Scientist: The site offers exposed strands, with nonpolar side chains bordered by charged ones. How does a small protein cover such a surface and repay the cost of stripping water from it? The target is an archaeal transcriptional regulator of the Lrp/AsnC family, possibly just one domain of it.

Target sequence: MTKHAFVLINVDIGTEKEILSELKKIPYIKEAWMVYGVYDMVVKIEADSLEQVKEAISSNIRKLEGVRNTLTLIPIEGFTS

Starting minibinder, 73 residues long: SDQVIYIDKHGKSEKVVDALVGPDASDETKDRLRRAFAENGLTPVNGRLSLSSAEAFDAFAKVLKDFFRPKKF

Folding the sequences together gives this model.
Amino acid sequence: MTKHAFVLINVDIGTEKEILSELKKIPYIKEAWMVYGVYDMVVKIEADSLEQVKEAISSNIRKLEGVRNTLTLIPIEGFTS
Amino acid sequence: SDQVIYIDKHGKSEKVVDALVGPDASDETKDRLRRAFAENGLTPVNGRLSLSSAEAFDAFAKVLKDFFRPKKF
Repeated sequence: MTKHAFVLINVDIGTEKEILSELKKIPYIKEAWMVYGVYDMVVKIEADSLEQVKEAISSNIRKLEGVRNTLTLIPIEGFTS
Repeated sequence: SDQVIYIDKHGKSEKVVDALVGPDASDETKDRLRRAFAENGLTPVNGRLSLSSAEAFDAFAKVLKDFFRPKKF
């Protein structure tokens, strides 16, 4: 079962392209783009487990120099009847 | 600072809206996001967004892309 997360990222001024390039090197990141609005970047993560999702975020994205803050949205597959 | 929201378990739809646009954003901005969710089939149930299918994940991603509009670089 595929697990997803969306990470919205604010970064230091002038670091956007470098951070985007570093994101390409991180496993499980499927998409990353610079955006207009409250956040500077949006990242889409797809992995086989929630542990892999958390690893991409905590061990990789948040450790990039220039990342100021993140908002992580973890869609949890629910059950509705 | 870092924030994590689990959608469908601990994340009320209004918490998701506030986190995405900021709690001080105008009512018009928040309504625009709420409408974007609804137009893509993501209407809250008991105040919570539910992502129960691959289609719902794709709809959520589309809302983020349309709302924040990717830049070219």

Colleague: The starting design lays its first strand alongside target T70 to I76, sets its third helix against the face around target F6, and runs its tail past target M34 to Y36. Every structure and outcome here is a computed prediction, with no laboratory measurement behind it. Each design is compared with the parent, meaning the best design up to that point.

Scientist: What does K72->I do in the binder's tail?

Colleague: Computed binding stays about level. Neither lysine nor isoleucine keeps a lasting contact with the target, so trading charge for a nonpolar group seems to matter little here. The parent stays.

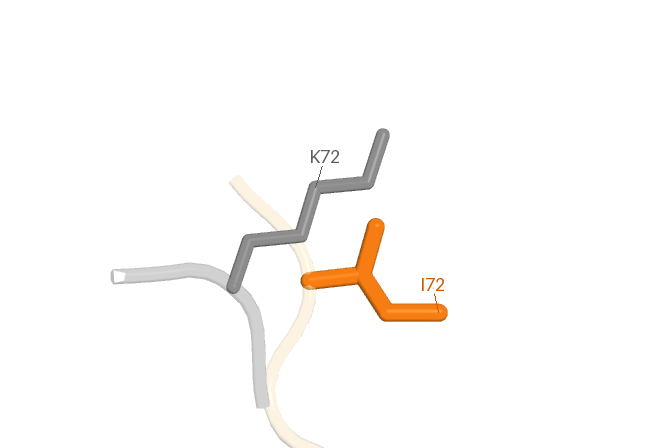
K72->I, with no target residue near enough to draw; close-ups show the old side chain in gray, the new one in orange and target residues in blue. Only one of the repeated predictions is pictured each time, with dashes for its possible hydrogen bonds; only those that persist from model to model count as bonds in the text.

Scientist: And I7->Y, in the binder's strand?

Colleague: That ranks worse and is dropped. Binder I7 forms backbone hydrogen bonds with target I74 and I76, while the tyrosine design cannot be placed reliably. Tyrosine has the same backbone groups, so its side chain may suit the position poorly, though no specific clash can be named.

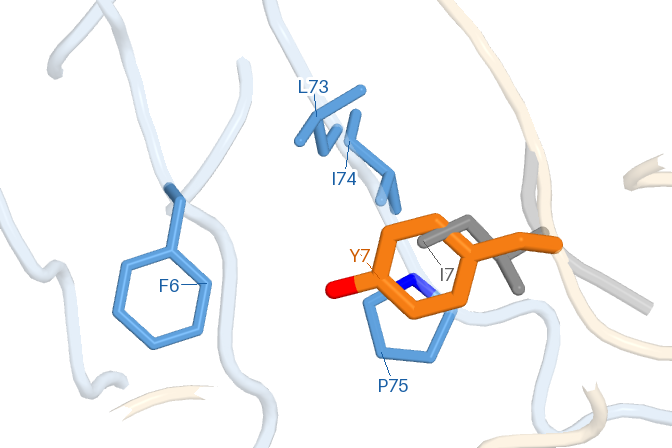
I7->Y beside target F6, L73, I74 and P75.

Scientist: What about D2->Y together with L20->F?

Colleague: The pair is predicted to impair binding severely. In the parent, binder D2 forms a salt bridge with target R62 and hydrogen bonds with target T70, while L20, in the first helix, touches target L8. The new design's position is uncertain. Lost charge pairing or added bulk could be responsible, and neither replacement is kept.

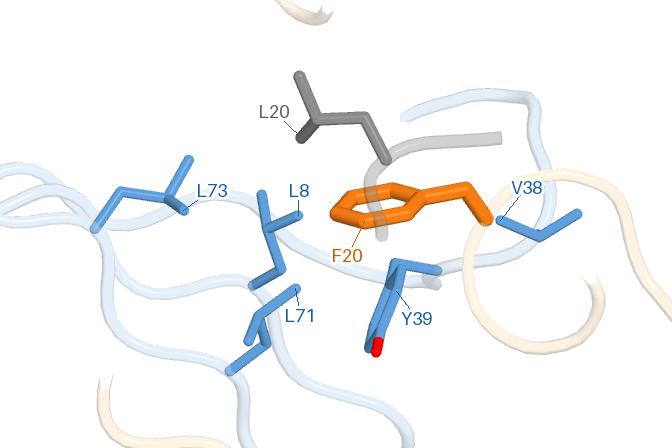
L20->F near target L8, V38, Y39, L71 and L73.

Scientist: How does I7->E fare?

Colleague: The modelled interaction gets much weaker, and no dependable arrangement emerges. The parent's strand pairing with target I74 and I76 runs through a nonpolar stretch, where a carboxylate would probably lose water without finding a partner. Isoleucine stays.

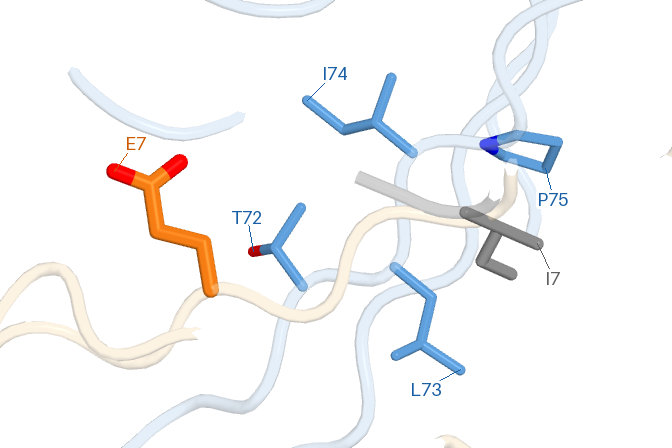
I7->E laid onto the parent's pose, near target T72, L73, I74 and P75.

Scientist: Suppose the only replacement is D2->W.

Colleague: It is far inferior by the score, with no trustworthy binding geometry. Tryptophan cannot reproduce the aspartate's salt bridge to target R62 or accept hydrogen bonds from target T70 in the same way. Both designs with an aromatic residue here fall sharply, which suggests that the small acidic side chain helps anchor this end of the strand. D2 is retained.

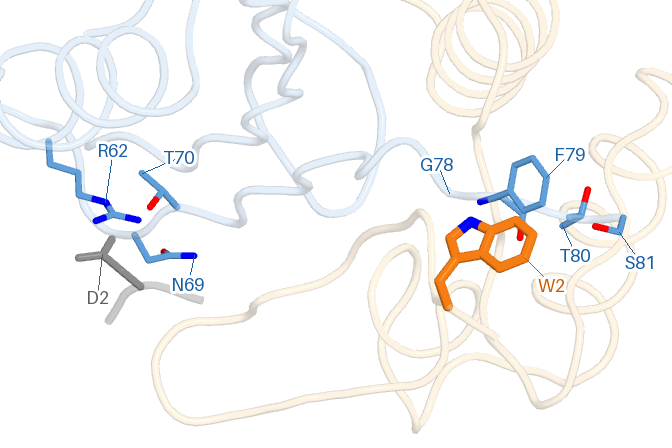
D2->W laid onto the parent's pose, with target R62, N69 and T70 among its neighbours.

Scientist: What happens with L64->K in the third helix?

Colleague: Computed binding goes down steeply. Binder L64 rests against target F6, whereas the lysine design finds no convincing placement. Burying a positive charge beside that ring is probably costly, and it could also disturb the binder's own core. The parent is unchanged.

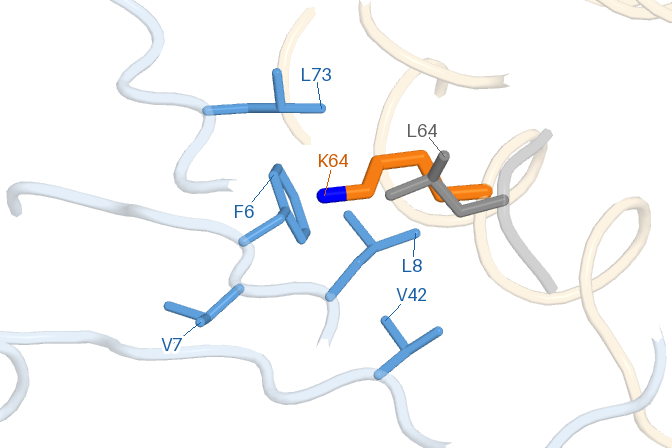
L64->K laid onto the parent's pose, near target F6, L8, V42 and L73.

Scientist: And A61->M, a turn earlier in that helix?

Colleague: This ranks far better and becomes the parent. Alanine reaches only target F6, while methionine keeps that contact and extends to target E31, V42 and K44. Its long, flexible side chain plausibly fills space that alanine leaves empty, lying against the valine and the carbon portions of the charged residues.

Elsewhere, binder L64 gains contact with target V42, I7 with target I74, and K9 with target F79. Binder V4 loses touch with target T72, and F68 with target L8, so the interface appears to settle a little differently.

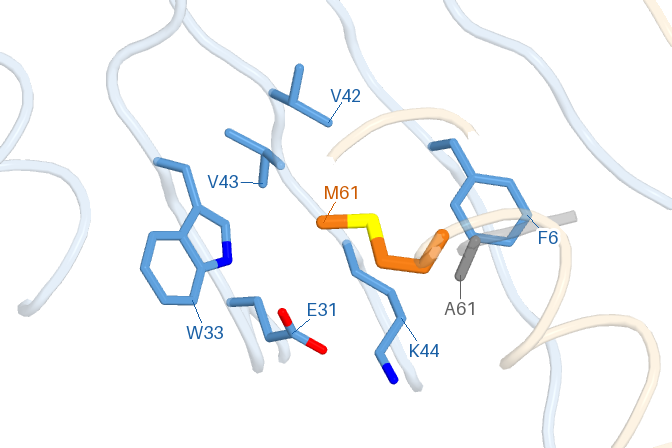
A61->M among target F6, E31, W33, V42 and K44.

Scientist: What comes of adding A54->Q and R69->I?

Colleague: The modelled interaction gets stronger, and both are carried forward. In the third helix, A54 has no regular partner, but Q54 hydrogen bonds to target H4. In the tail, I69 keeps the backbone hydrogen bond and close contact that arginine has with target Y36. Binder K9 loses its fit against target F79, and the salt bridge from binder D58 to target K44 goes. The new hydrogen bond is a plausible contributor, but the replacements arrive together, so neither can take the credit.

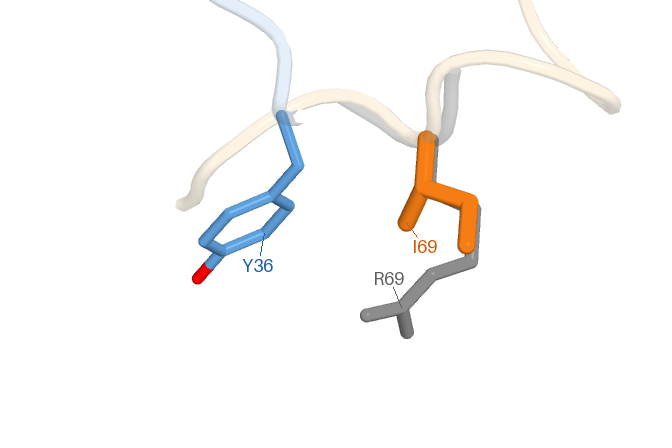
R69->I next to target Y36.

Scientist: How about A19->R with L51->I?

Colleague: Together they rank much worse and are discarded. Binder A19, in the first helix, touches target L71 and makes a backbone hydrogen bond to target Y39; arginine keeps only the former. The loop residue at binder position 51 meets target P75 either way. Along the strand, Q3 loses contact with target L71 and I7 with target I74, although D58 regains target K44. The larger arginine may disturb the fit, but its effect cannot be separated from the isoleucine's.

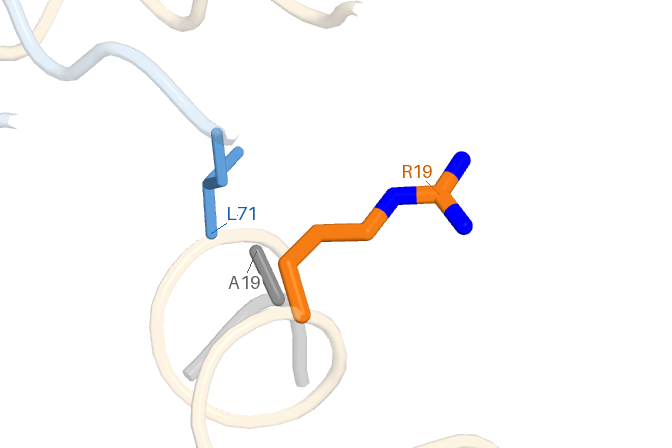
A19->R beside target L71.

Scientist: Does V4->I make a difference?

Colleague: It is essentially tied by the score, so valine stays. Both side chains lie against target I74. Both are also nonpolar and branched near the backbone, which suits a strand, and the extra carbon finds no new partner.

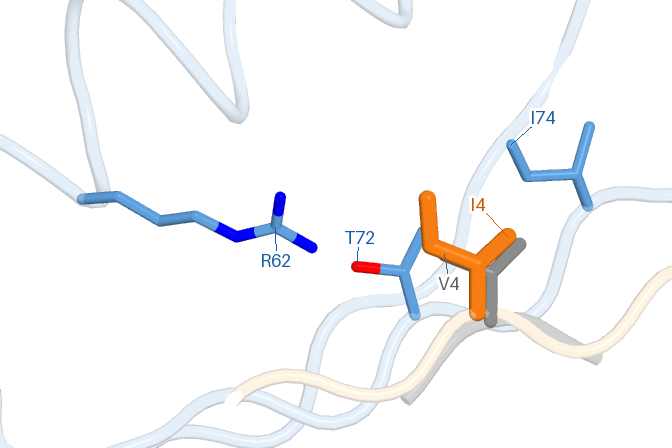
V4->I near target R62, T72 and I74.

Scientist: And its neighbour, I5->F?

Colleague: Computed binding drops a long way. Binder I5 nestles against target L71 and L73, while phenylalanine touches only L73, though the backbone hydrogen bonds to target T72 and I74 survive. Binder Q3 also loses target L71. New contacts from binder Q54, F57 and D58 to target E46, F6 and K44, respectively, do not rescue the design. A flat ring seems to fit these leucines less well than a branched chain, and I5 remains.

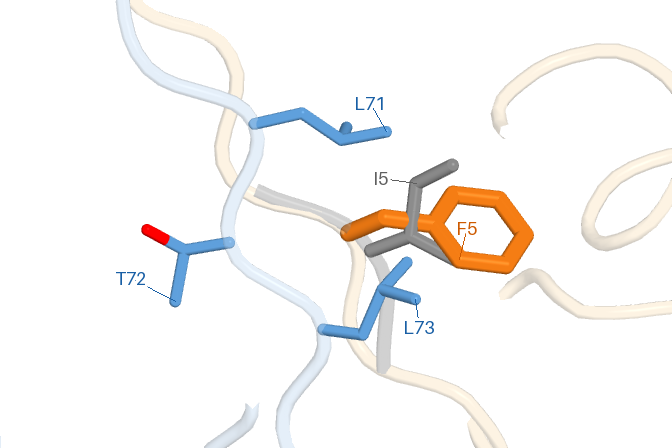
I5->F against target L71, T72 and L73.

Scientist: What does F68->L do at the end of the third helix?

Colleague: It is predicted to impair binding. Leucine preserves the contact with target V35 and the backbone hydrogen bond with target Y36, but no longer reaches target Y39. The phenylalanine's greater reach and aromatic surface probably matter here. The salt bridge between binder D58 and target K44 returns, yet the parent stays ahead.

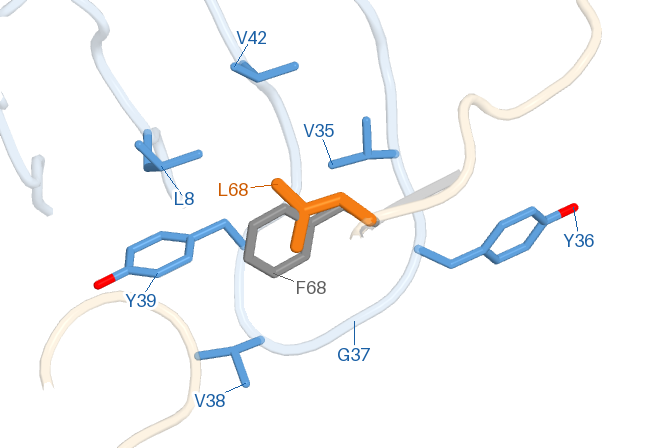
F68->L with target V35, Y36 and Y39 among the surrounding residues.

Scientist: What about K9->Y combined with K71->I?

Colleague: That design is much inferior by the score and is set aside. Binder K9, in a loop, only grazes target F79, and tyrosine has no persistent partner. I71 keeps the lysine's backbone hydrogen bond with target M34 and its contacts with target M34, V35 and Y36. Binder Q54, F57 and D58 even pick up target E46, F6 and K44, respectively. The contacts do not explain the decline.

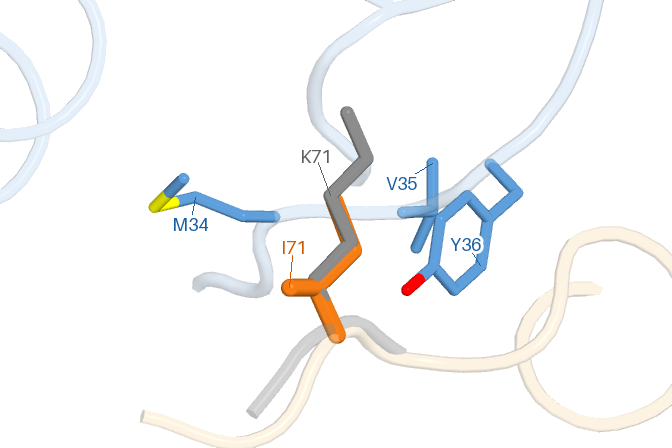
K71->I alongside target M34, V35 and Y36.

Scientist: How does Q3->L turn out?

Colleague: The modelled interaction weakens greatly. Binder Q3 pairs through its backbone with target T70 and T72 and leans on target L71, but the leucine design has no well-defined placement. Leucine might seem a natural partner for another leucine, and why it fares so poorly is unclear. Glutamine is kept.

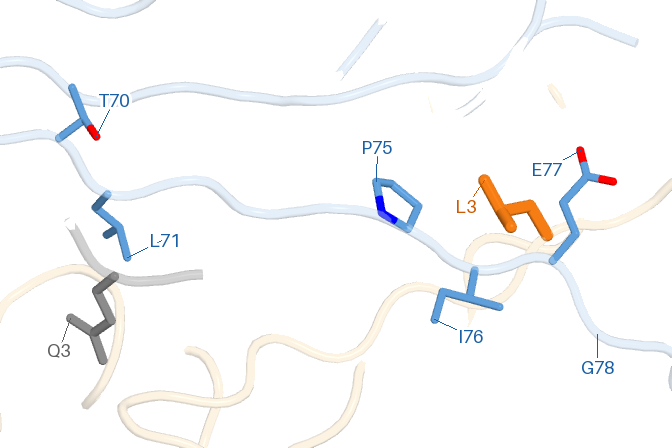
Q3->L laid onto the parent's pose, with target T70 and L71 among the residues drawn.

Scientist: And G11->V, in the loop after the strand?

Colleague: It is predicted to improve binding and becomes the parent. Neither glycine nor valine holds a contact with the target. Binder I7 even loses its side-on contact with target I74, and A19 its hydrogen bond to target Y39, so the contacts do not account for the gain. Valine restricts the backbone more than glycine and might steady the loop, but that is conjecture.

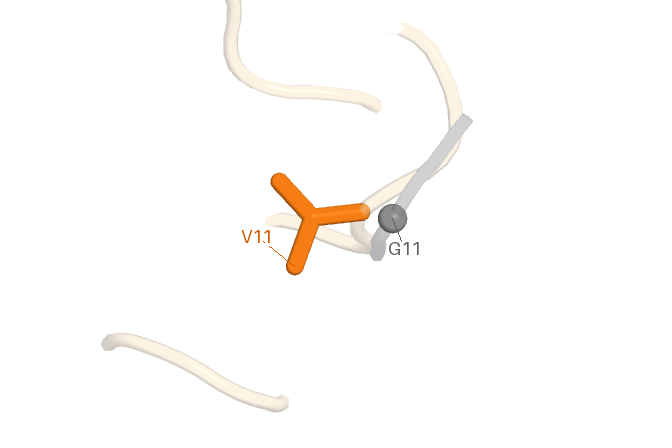
G11->V, with no target residue close enough to be shown.

Scientist: What is the effect of L20->A with Q54->D?

Colleague: Computed binding falls sharply, and the design's location on the target becomes uncertain. In the parent, binder L20 touches target L8 and L73, and Q54 hydrogen bonds to target H4. Alanine could leave a nonpolar gap, while aspartate is shorter than glutamine and adds a charge. Either might be responsible, and both are rejected.

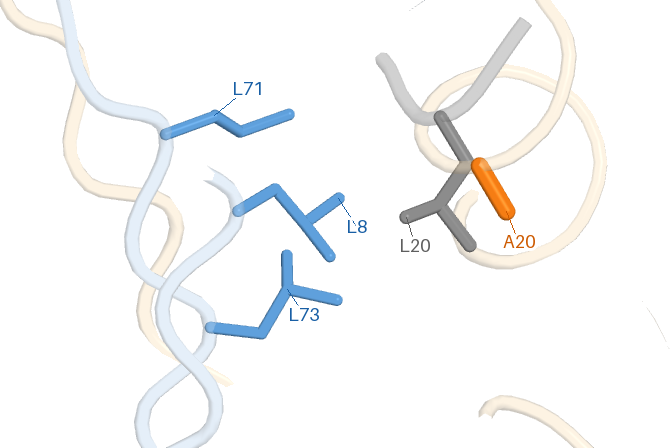
L20->A near target L8, L71 and L73.

Scientist: And I7->T paired with F57->Q?

Colleague: It ranks far worse, so the parent stands. Threonine keeps the backbone bonds to target I74 and I76 and adds contact with target L73. In the third helix, Q57 keeps the phenylalanine's contacts with target H4 and P75, adding a hydrogen bond to H4 and contact with target F6. Binder D58 regains target K44, but S1 loses its backbone bond with target T70, and L20 parts from target L73. Both replacements bring polar groups into largely nonpolar surroundings, where shedding water may cost more than the new contacts repay.

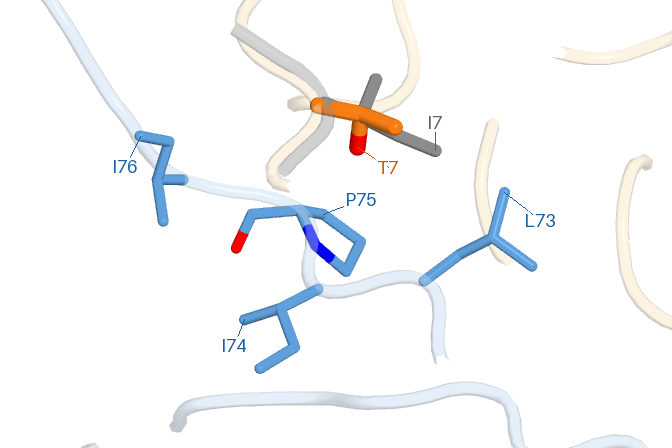
I7->T beside target L73, I74, P75 and I76.

Scientist: What does Y6->M do?

Colleague: The ranking hardly moves, and tyrosine stays. Methionine covers target I74 and I76 just as tyrosine does, though binder L20 loses contact with target L73. Nonpolar surface appears to be enough here, with or without a ring.

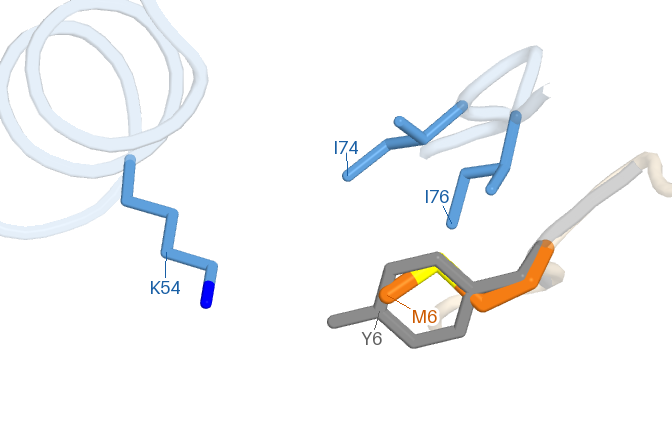
Y6->M near target K54, I74 and I76.

Scientist: Which design is best overall?

Colleague: The one carrying A61->M, A54->Q, R69->I and G11->V. It ranks far better than the starting design, and its interface is predicted with confidence.

Its sequence: SDQVIYIDKHVKSEKVVDALVGPDASDETKDRLRRAFAENGLTPVNGRLSLSSQEAFDAFMKVLKDFFIPKKF

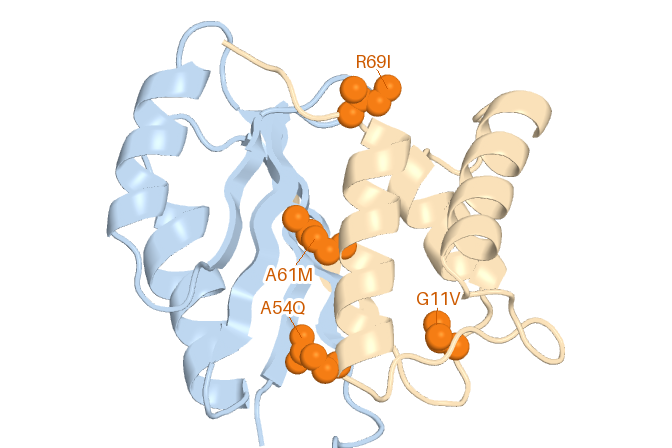
The whole final complex, with the target in pale blue, the binder in pale orange and the side chains that differ from the start as orange spheres.

Scientist: So what does this target want from a binder?

Colleague: The predictions favor a strand paired along target T70 to I76. On that binder strand, they prefer aspartate at position 2 facing target R62, glutamine at 3, and isoleucine at 5 and 7. Positions 4 and 6 each tolerate another nonpolar side chain.

On the third helix, they favor nonpolar coverage around target F6 and V42, with a long methionine at binder position 61 and leucine at 64, plus phenylalanine at 68 reaching target Y39. Binder L20, Q54 and F57 are worth keeping, although the evidence comes only from paired replacements. The tail holds target M34 and Y36 through backbone hydrogen bonds, and valine is preferred to glycine at binder position 11 despite making no lasting contact.

The predictions argue against aromatic rings at binder positions 2, 5 and 7, an acid at 7, and a lysine at 64. Extra polar contacts alone are a poor guide, since several lower-ranked designs gain them. What this target appears to favor is intact strand pairing beside closely fitted nonpolar side chains.